Side-chain replacements in an antibody Fv directed at a bacterial helix-turn-helix protein

A glycine in a short loop between two helices marks this site on a bacterial HTH cro/C1-type domain-containing protein. Having no side chain, it leaves the surrounding backbone open to an approaching antibody. All structures and outcomes described here are computed, and none has been tested experimentally.

Target sequence: MDRGQRARLIRTTRTKLGLSQGEFANRFHVPVGTLRDWEQARATAPDFAIAYVRVIGQYPEMVAKAVA

Starting Fv: VH: QVQLVQSGAEVKKPGSSVKVSCKASGGSIRDLIISWVRQAPGQGLEWMGWIVLKYDVTNYAQKFQGRVIITADESSNTAYMELNSLKSEDTAVYYCAKLDFNFDATDDSKNNKALDIWGQGTMVTVSS VL: DIVLTQTPLSLPVSLGDQASISCRSSQSLLHYNGDTYLHWYLQKPGQSPKLLIYKASDRFSGVPDRFSGSGSGTDFTLKISRVEAEDLGVYFCSQGVGITPPTFGAGTKLELK

Structure prediction before any mutation:
């Protein structure tokens, strides 16, 4: 996945959960500035972040509880 | 000022489908977050789902998953809610409403997730 | 899911009375930013719901100041200082704080004695 595809995955995952960038950052412990840079494709989200976002997308309540 | 105008009342038979329209004015449907909420006669309000065309995202309440389809058409500035396999308990007034929310907010100081603009409602009656 | 419990379900009043409506949440509605995401709607007879109060205490545009909201955490109150005829109808509380679905209270019908 290129930088643009990674950005779209992150944004789609977050918005499908009904969360703002601030809410997502707070709930899943991603620095909000980093999250914004990834979604605007100013930086490339690394593989571990993509893996985390995919797990969030499938098990959002479980992950939110686990990392609380 | 955003306004939402819905299609007219419908009478349907069990097992059929209904598609309710919600035409926006004073703003582009692409940028609006449109929620669908229903109210059975004499009952409270029940959230069905929402659409954000800008991000190509829909979300459905679990109760309606598999029966509801929410869409939007930018060229007609209209959102739609289709409910399939109708039953008598689906008799209700169906509302579209605008959610006051910015998905791109980083500090949420101006966000509230309130439904600030409502359509007039569409009565759907499901009877034999 | 977050359950919102309104009391009373029916509130008979005379015009000019003060009215008070309670909403209790099964979980805290405190947002990470310090705000409380509890909203109030009025549905007048034959009309769609309209937003009155958002974030527990903020009046929506055009809402008279005889309406006030208060509370935090799980316990919330809507007050009307002097009921007028146009205030009659059903009041709903609502929340939408995260990845849980938005929910509504069952409603409180404000009606004449």
């Amino acid at each position: 996945m290129d930088r643009g595809q990674r950005a779209r995955l992150i944004r789609t995952t977050r918005t499908k959960l009904g969360l703002s960038q601030g809410e997502f950052a707070n709930r899943f412990h991603v620095p909000v500035g980093t999250l914004r840079d990834w979604e605007q494709a100013r930086a490339t989200a690394p593989d571990f972040a993509i893996a985390y976002v995919r797990v969030i997308g499938q098990y959002p309540e479980m992950v939110a509880k686990a990392v609380a | 000022q955003v306004q939402l105008v819905q299609s007219g009342a419908e009478v349907k038979k069990p097992g059929s489908s209904v598609k309710v329209s919600c035409k926006a004015s004073g703003g582009s449907i692409r940028d609006l977050i449109i929620s669908w909420v229903r109210q059975a006669p004499g009952q409270g309000l029940e959230w069905m789902g929402w659409i954000v065309l800008k991000y190509d995202v829909t979300n459905y309440a679990q109760k309606f998953q598999g029966r509801v389809i929410i869409t939007a058409d930018e060229s007609s500035n209209t959102a739609y809610m289709e409910l399939n396999s109708l039953k008598s308990e689906d008799t209700a007034v169906y509302y579209c409403a605008k959610l006051d929310f910015n998905f791109d907010a980083t500090d949420d100081s101006k966000n509230n997730k309130a439904l600030d603009i409502w359509g007039q409602g569409t009565m759907v009656t499901v009877s034999s | 899911d977050i359950v919102l419990t309104q009391t009373p379900l029916s509130l008979p009043v005379s015009l000019g009375d003060q009215a008070s409506i309670s909403c209790r949440s099964s979980q805290s509605l405190l947002h990470y930013n310090g705000d409380t995401y509890l909203h109030w709607y009025l549905q007048k007879p034959g009309q769609s719901p309209k937003l009155l109060i958002y974030k527990a205490s903020d009046r929506f545009s055009g809402v008279p100041d005889r309406f006030s909201g208060s509370g935090s955490g799980t316990d919330f109150t809507l007050k009307i200082s002097r009921v007028e005829a146009e205030d009659l109808g059903v009041y709903f509380c609502s929340q939408g704080v995260g990845i849980t679905p938005p929910t509504f209270g069952a409603g409180t019908k404000l009606e004449l004695k």

Numbering is sequential along each chain. Antibody residues are labelled heavy or light, and all others belong to the target. The glycine is Gly18. Heavy CDR-H2 lies along the helix preceding it, heavy CDR-H3 covers its loop, and the light chain meets the following helix around Glu23. Each candidate is made from, and compared with, the current lead, initially the starting Fv.

The first candidate changes heavy valine 57, a CDR-H2 residue resting against Thr15 and Lys16, to aspartate. This is predicted to impair binding greatly. The aspartate hydrogen-bonds to Thr15 but leaves Lys16, and the backbone bond from heavy Thr58 to Lys16 disappears. A charged group seems a poor substitute for nonpolar packing on this helix.

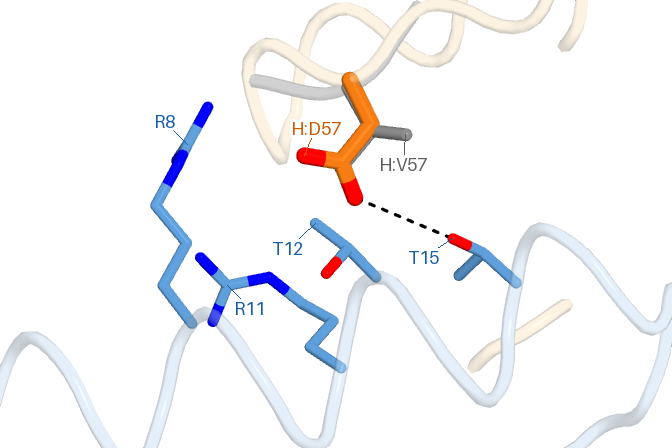
Heavy valine 57 to aspartate near Arg11, Thr12 and Thr15, with the old binder laid onto the new pose, the old side chain gray, the new one orange and target residues blue. In every panel, a dashed line is a polar contact in that particular model; only those that persist from model to model count as bonds in the text.

Nearby, heavy asparagine 59, which hydrogen-bonds to the Lys16 backbone, is changed to threonine. The candidate is a better predicted binder and becomes the current lead. Threonine keeps the bond, and heavy Val57 now also reaches Thr12. The shorter, branched side chain may seat CDR-H2 more snugly.

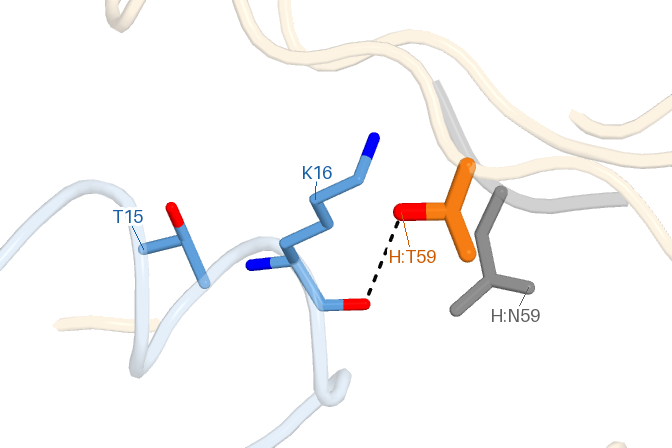
Heavy asparagine 59 to threonine, with Thr15 and Lys16.

In CDR-H3, heavy lysine 113 is changed to leucine. The lysine forms a salt bridge with Glu23 and a hydrogen bond to the Gly18 backbone. Predicted binding is much poorer, and no reliable placement on the target emerges. Leucine can make neither interaction, which suggests that the lysine helps anchor the Fv.

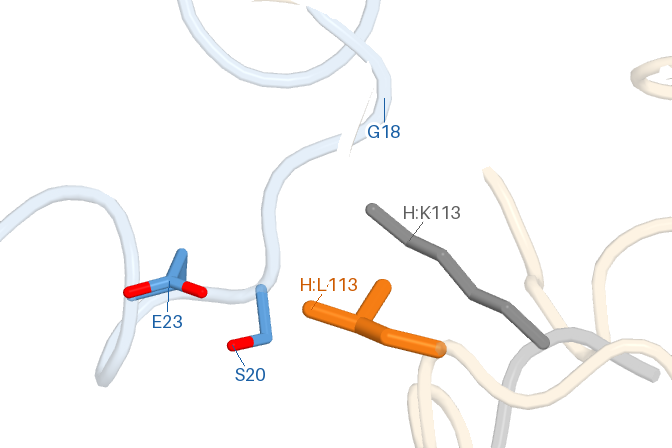
Heavy lysine 113 to leucine, with Gly18, Ser20 and Glu23.

The next replacement is heavy asparagine 111 to tyrosine, at a CDR-H3 position that only grazes Ser20. It is predicted to impair binding severely. The tyrosine finds no lasting partner, and although heavy Ala105 and light Tyr32 gain hydrogen bonds, heavy Lys113 loses its bond to Gly18. The bulky ring may disturb the loop's shape.

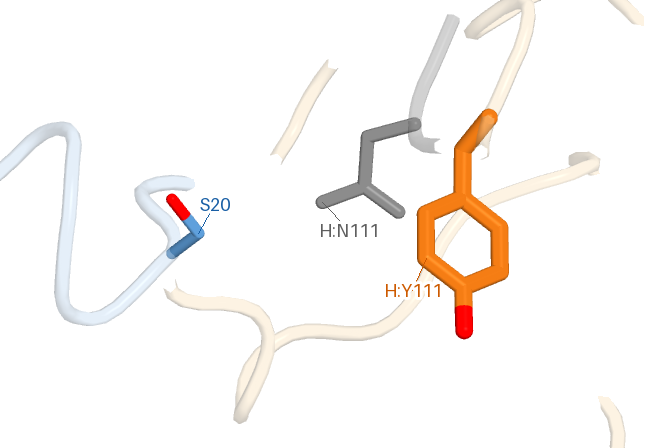
Heavy asparagine 111 to tyrosine, with Ser20.

Heavy asparagine 102, also in CDR-H3 and at the fringe of Ser20, is changed to valine. The result is a poorer predicted binder. Valine brushes Ser20 just as asparagine does, so the contacts offer no explanation.

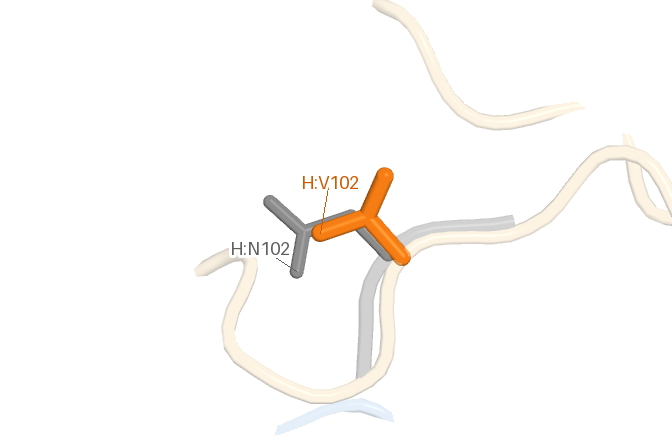
Heavy asparagine 102 to valine, with no target residue close enough to be drawn.

Another candidate changes heavy lysine 113, the partner of Gly18 and Glu23, to asparagine. This is predicted to impair binding greatly, and again the complex cannot be modelled with confidence. Since a polar side chain fares like leucine, the position probably needs length, positive charge or both.

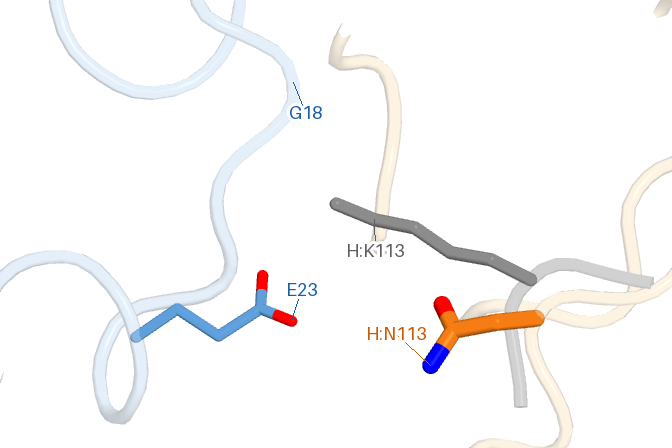
Heavy lysine 113 to asparagine, laid onto the earlier design's pose, with Gly18 and Glu23.

One candidate combines heavy valine 57 to threonine, heavy phenylalanine 101 to isoleucine, heavy alanine 105 to threonine and light isoleucine 99 to leucine. The valine touches Thr12, Thr15 and Lys16, and the phenylalanine Leu19, Ser20 and Glu23. The alanine bonds backbone to backbone with Gln21 and Gly22, while the isoleucine, in CDR-L3, meets Leu19, Arg27, Pro60 and Glu61. The combination is a poorer predicted binder. Heavy Thr105 keeps the backbone bonds, but heavy Ile101 only grazes Gly18 and light Leu99 leaves Pro60 and Glu61. Heavy Thr57, like the earlier aspartate, bonds to Thr15 and leaves Lys16. Reduced packing may be responsible, though no single replacement can be blamed.

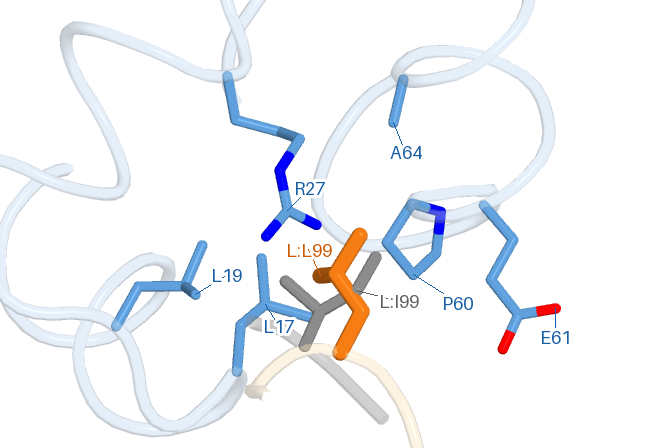
Light isoleucine 99 to leucine, with Leu17, Leu19, Arg27, Pro60, Glu61 and Ala64.

In CDR-L1, light histidine 31 is changed to leucine. The histidine both hydrogen-bonds to Glu23 and lies against it. The replacement is predicted to improve binding and is carried into the current lead. Leucine retains only the packing, and heavy Thr106 gains contact with Gln21. The hydrogen bond appears dispensable, perhaps because heavy Lys113 already pairs with the carboxylate, leaving leucine to cover the glutamate's nonpolar stem.

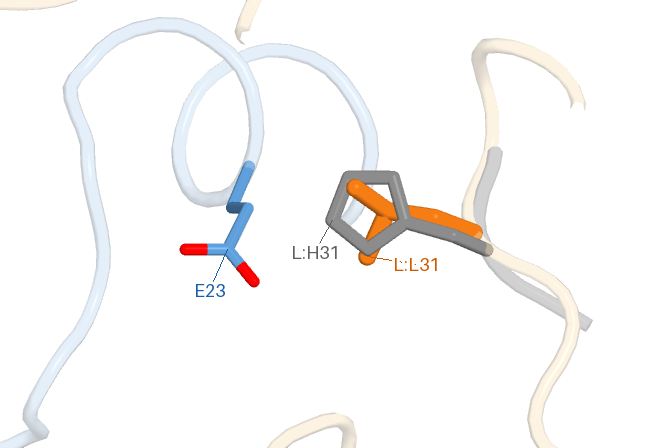
Light histidine 31 to leucine, with Glu23.

Heavy alanine 105, whose backbone pairs with Gln21 and Gly22, is changed to methionine. Predicted binding is essentially unchanged, and the alanine stays. Methionine makes the same bonds and adds no contact, as expected of a position that works through its main chain.

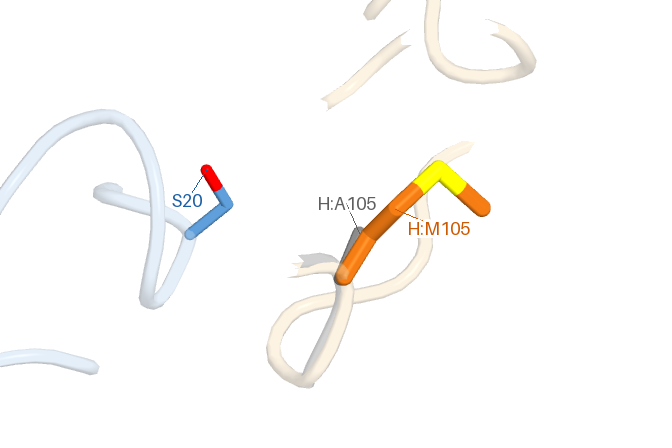
Heavy alanine 105 to methionine, with Ser20.

The next candidate carries heavy aspartate 104 to tyrosine, heavy aspartate 108 to asparagine, light leucine 31 to tyrosine and light valine 97 to lysine. The first aspartate forms a salt bridge with Arg14 and the second a hydrogen bond with Ser20, although they lie near the like charges of Glu39 and Glu23, respectively. The leucine rests on Glu23, which the valine only skims. Together the replacements are predicted to impair binding greatly. Heavy Tyr104 lies against Gln21, heavy Asn108 loses steady contact, light Tyr31 stays on Glu23, and the light Lys97 backbone bonds to Arg27. Losing the aspartates' partners may outweigh any relief of repulsion, but CDR-H2 also sheds contacts and the causes cannot be separated.

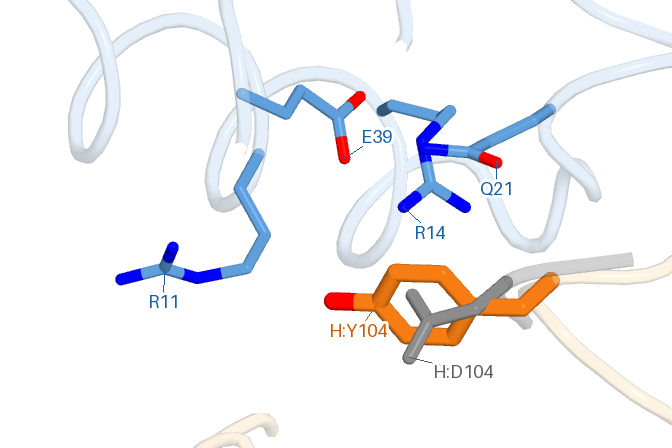
Heavy aspartate 104 to tyrosine, with Arg11, Arg14, Gln21 and Glu39.

Heavy asparagine 111, at the edge of Ser20, is now changed to glycine. This gives a poorer predicted binder, with no persistent target contact at that position. Because both a larger and a smaller residue fare worse, the asparagine may help hold the conformation of CDR-H3.

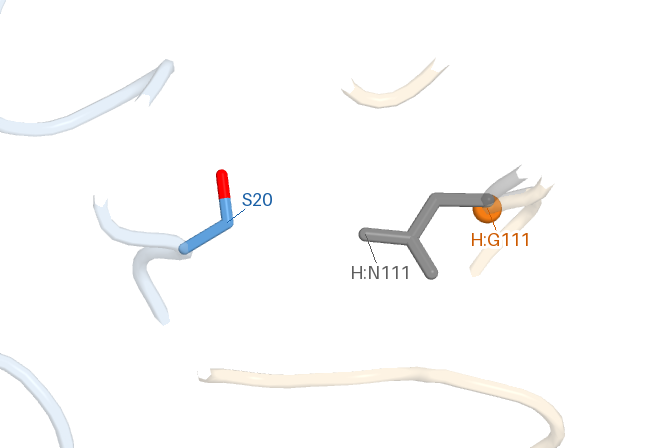
Heavy asparagine 111 to glycine, with Ser20.

Heavy phenylalanine 103 is changed to arginine. Its ring covers Thr15, Gly18 and Leu19, while its backbone bonds to Arg14 and Gln21. The replacement is predicted to impair binding. The backbone bonds survive but the packing does not, suggesting that the open surface at Gly18 suits a broad nonpolar ring better than a flexible, charged chain.

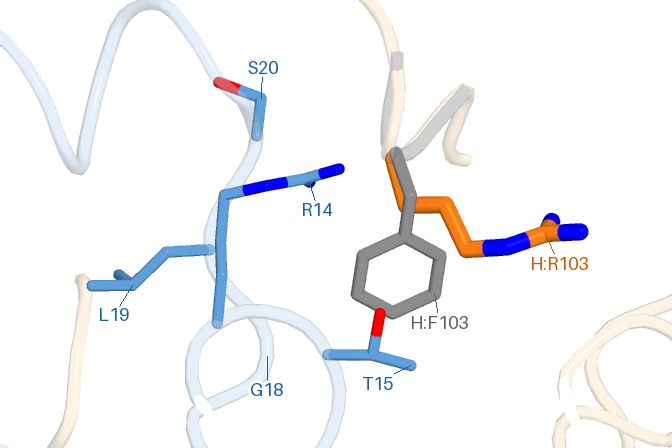
Heavy phenylalanine 103 to arginine, with Arg14, Thr15, Gly18, Leu19 and Ser20.

Light tyrosine 37, a CDR-L1 residue in marginal contact with Glu23, is changed to isoleucine. The candidate is predicted to bind about as well as the current lead and is not adopted. Isoleucine makes no regular contact, so the tyrosine's touch probably contributes little.

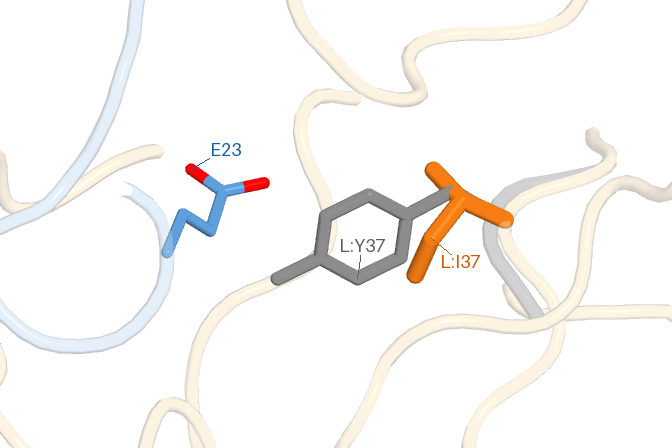
Light tyrosine 37 to isoleucine, with Glu23.

Heavy tyrosine 55 to arginine, heavy phenylalanine 101 to alanine, heavy phenylalanine 103 to leucine and light threonine 100 to arginine are tried together. The tyrosine rests on Arg11, the phenylalanines cover Thr15 and the loop from Gly18 to Ser20, and the threonine has no steady partner. The candidate is a much poorer predicted binder. Light Arg100 gains a salt bridge with Glu61, but heavy Arg55 brings positive charge beside Arg11. Heavy Ala101 loses contact, heavy Leu103 packs only against Gly18, and the backbone pairing with Gln21 and Gly22 is lost. Stripping the rings from the loop is a plausible, though not isolated, cause.

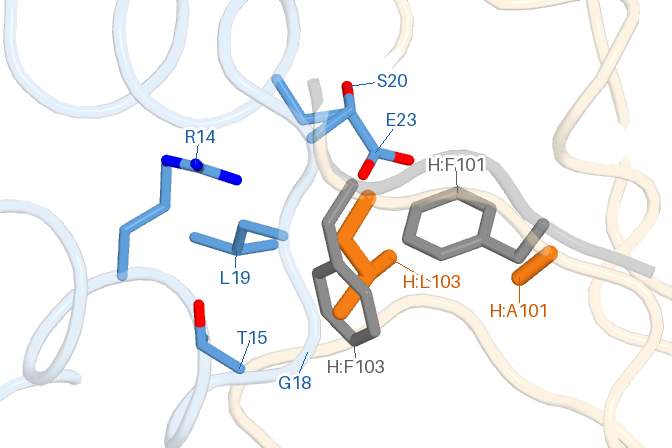
Heavy phenylalanine 103 to leucine and heavy phenylalanine 101 to alanine, with Arg14, Thr15, Gly18, Leu19, Ser20 and Glu23.

Another set comprises heavy aspartate 108 to serine, heavy lysine 113 to arginine, light valine 97 to isoleucine and light isoleucine 99 to threonine. The old residues respectively bond to Ser20, link Gly18 with Glu23, skim Glu23, and pack among Leu19, Arg27, Pro60 and Glu61. The set is predicted to impair binding severely. Heavy Arg113 reproduces the lysine's interactions, but heavy Ser108 trades the Ser20 bond for packing on Glu23, light Ile97 is out of contact and light Thr99 only brushes the target. Heavy Thr58 and Thr59 also release Lys16, so the loss may be spread across the interface.

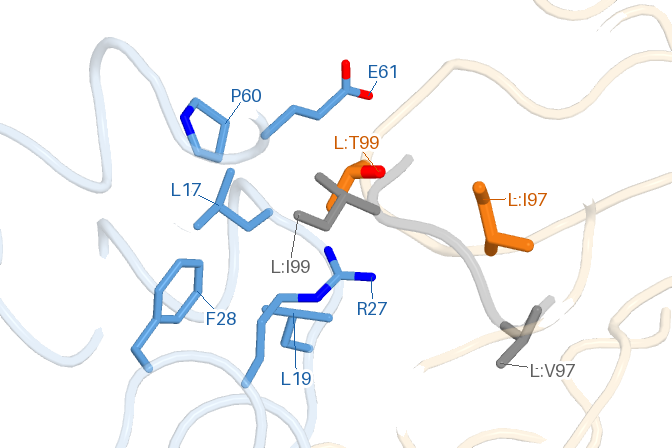
Light isoleucine 99 to threonine and light valine 97 to isoleucine, with Leu17, Leu19, Arg27, Pro60 and Glu61.

The next candidate joins heavy tyrosine 55 to leucine, heavy threonine 58 to tyrosine, heavy threonine 59 to aspartate and light threonine 100 to phenylalanine. The tyrosine touches Arg11, both heavy threonines hydrogen-bond to Lys16, and the light threonine has no regular contact. It is a far poorer predicted binder. The Fv shifts on the target: heavy Leu55 stays with Arg11, heavy Tyr58 disengages, heavy Asp59 bonds to Thr15, and light Phe100 meets Lys16. Heavy Trp50 leaves Gly18, suggesting that the replacements collectively pull CDR-H2 out of register.

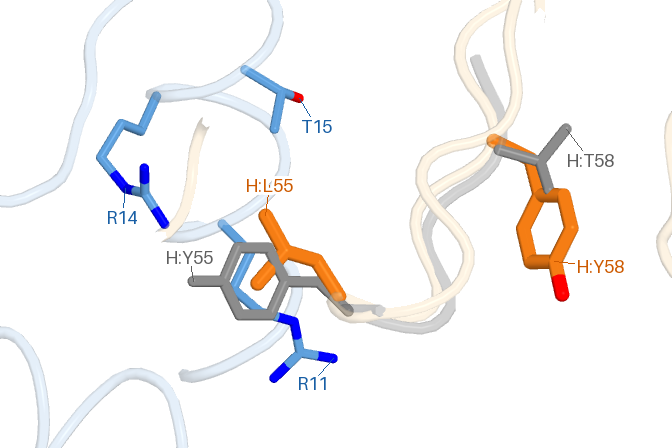
Heavy tyrosine 55 to leucine and heavy threonine 58 to tyrosine, with the old binder laid onto the new pose, near Arg11, Arg14 and Thr15.

Within CDR-H3, one candidate combines heavy asparagine 102 to aspartate, heavy alanine 105 to aspartate, heavy threonine 106 to isoleucine and heavy alanine 114 to threonine. The old residues respectively graze Ser20, pair with the backbone of Gln21 and Gly22, touch Gln21 and Val32, and make no steady contact. The combination is predicted to improve binding and becomes the current lead. Heavy Ile106 packs against Val32 and Arg36, while the other positions behave as before. Isoleucine may suit that partly nonpolar patch, and the added acids may complement an arginine-rich target, but neither effect is isolated.

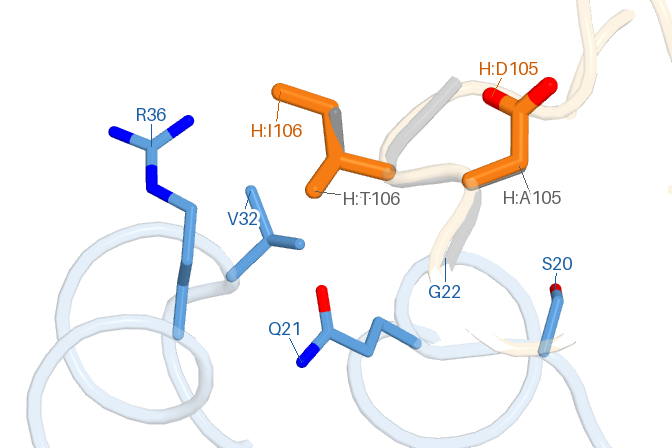
Heavy threonine 106 to isoleucine and heavy alanine 105 to aspartate, with Ser20, Gln21, Gly22, Val32 and Arg36.

This design is the best overall and a far better predicted binder than the starting Fv, with a confidently modelled interface. It carries heavy Thr59, Asp102, Asp105, Ile106 and Thr114, together with light Leu31.

Final Fv: VH: QVQLVQSGAEVKKPGSSVKVSCKASGGSIRDLIISWVRQAPGQGLEWMGWIVLKYDVTTYAQKFQGRVIITADESSNTAYMELNSLKSEDTAVYYCAKLDFDFDDIDDSKNNKTLDIWGQGTMVTVSS VL: DIVLTQTPLSLPVSLGDQASISCRSSQSLLLYNGDTYLHWYLQKPGQSPKLLIYKASDRFSGVPDRFSGSGSGTDFTLKISRVEAEDLGVYFCSQGVGITPPTFGAGTKLELK

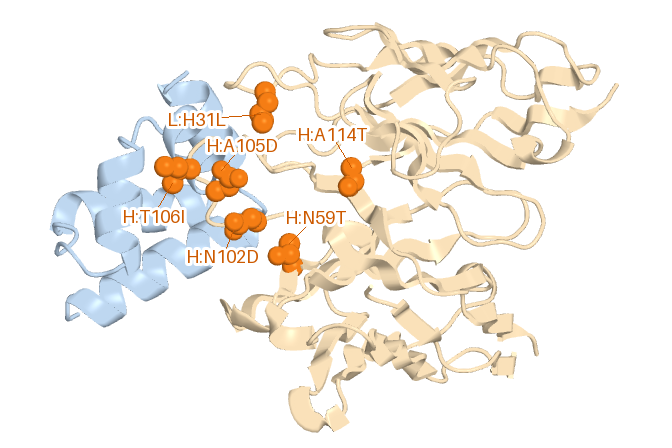
The final complex, with the target pale blue, the binder pale orange and side chains that differ from the start as orange spheres.

For this target, the predictions favor aromatic cover over the Gly18 loop, most clearly from heavy Phe103, alongside heavy Trp50 and Phe101, and a long, positive side chain at heavy 113 to reach both Gly18 and Glu23. Along the preceding helix they favor valine at heavy 57 and threonine at heavy 59, and against Glu23 a nonpolar leucine at light 31. Heavy 105 supplies backbone bonds and accepts varied side chains. With evidence only from combined replacements, they also favor heavy Asp104 facing Arg14, heavy Asp108 facing Ser20, and isoleucines at heavy 106 near Val32 and light 99 near Pro60. They argue against a shorter, neutral residue at heavy 113, aspartate at heavy 57, arginine at heavy 103, valine at heavy 102, and tyrosine or glycine at heavy 111, even though those last two positions scarcely meet the target.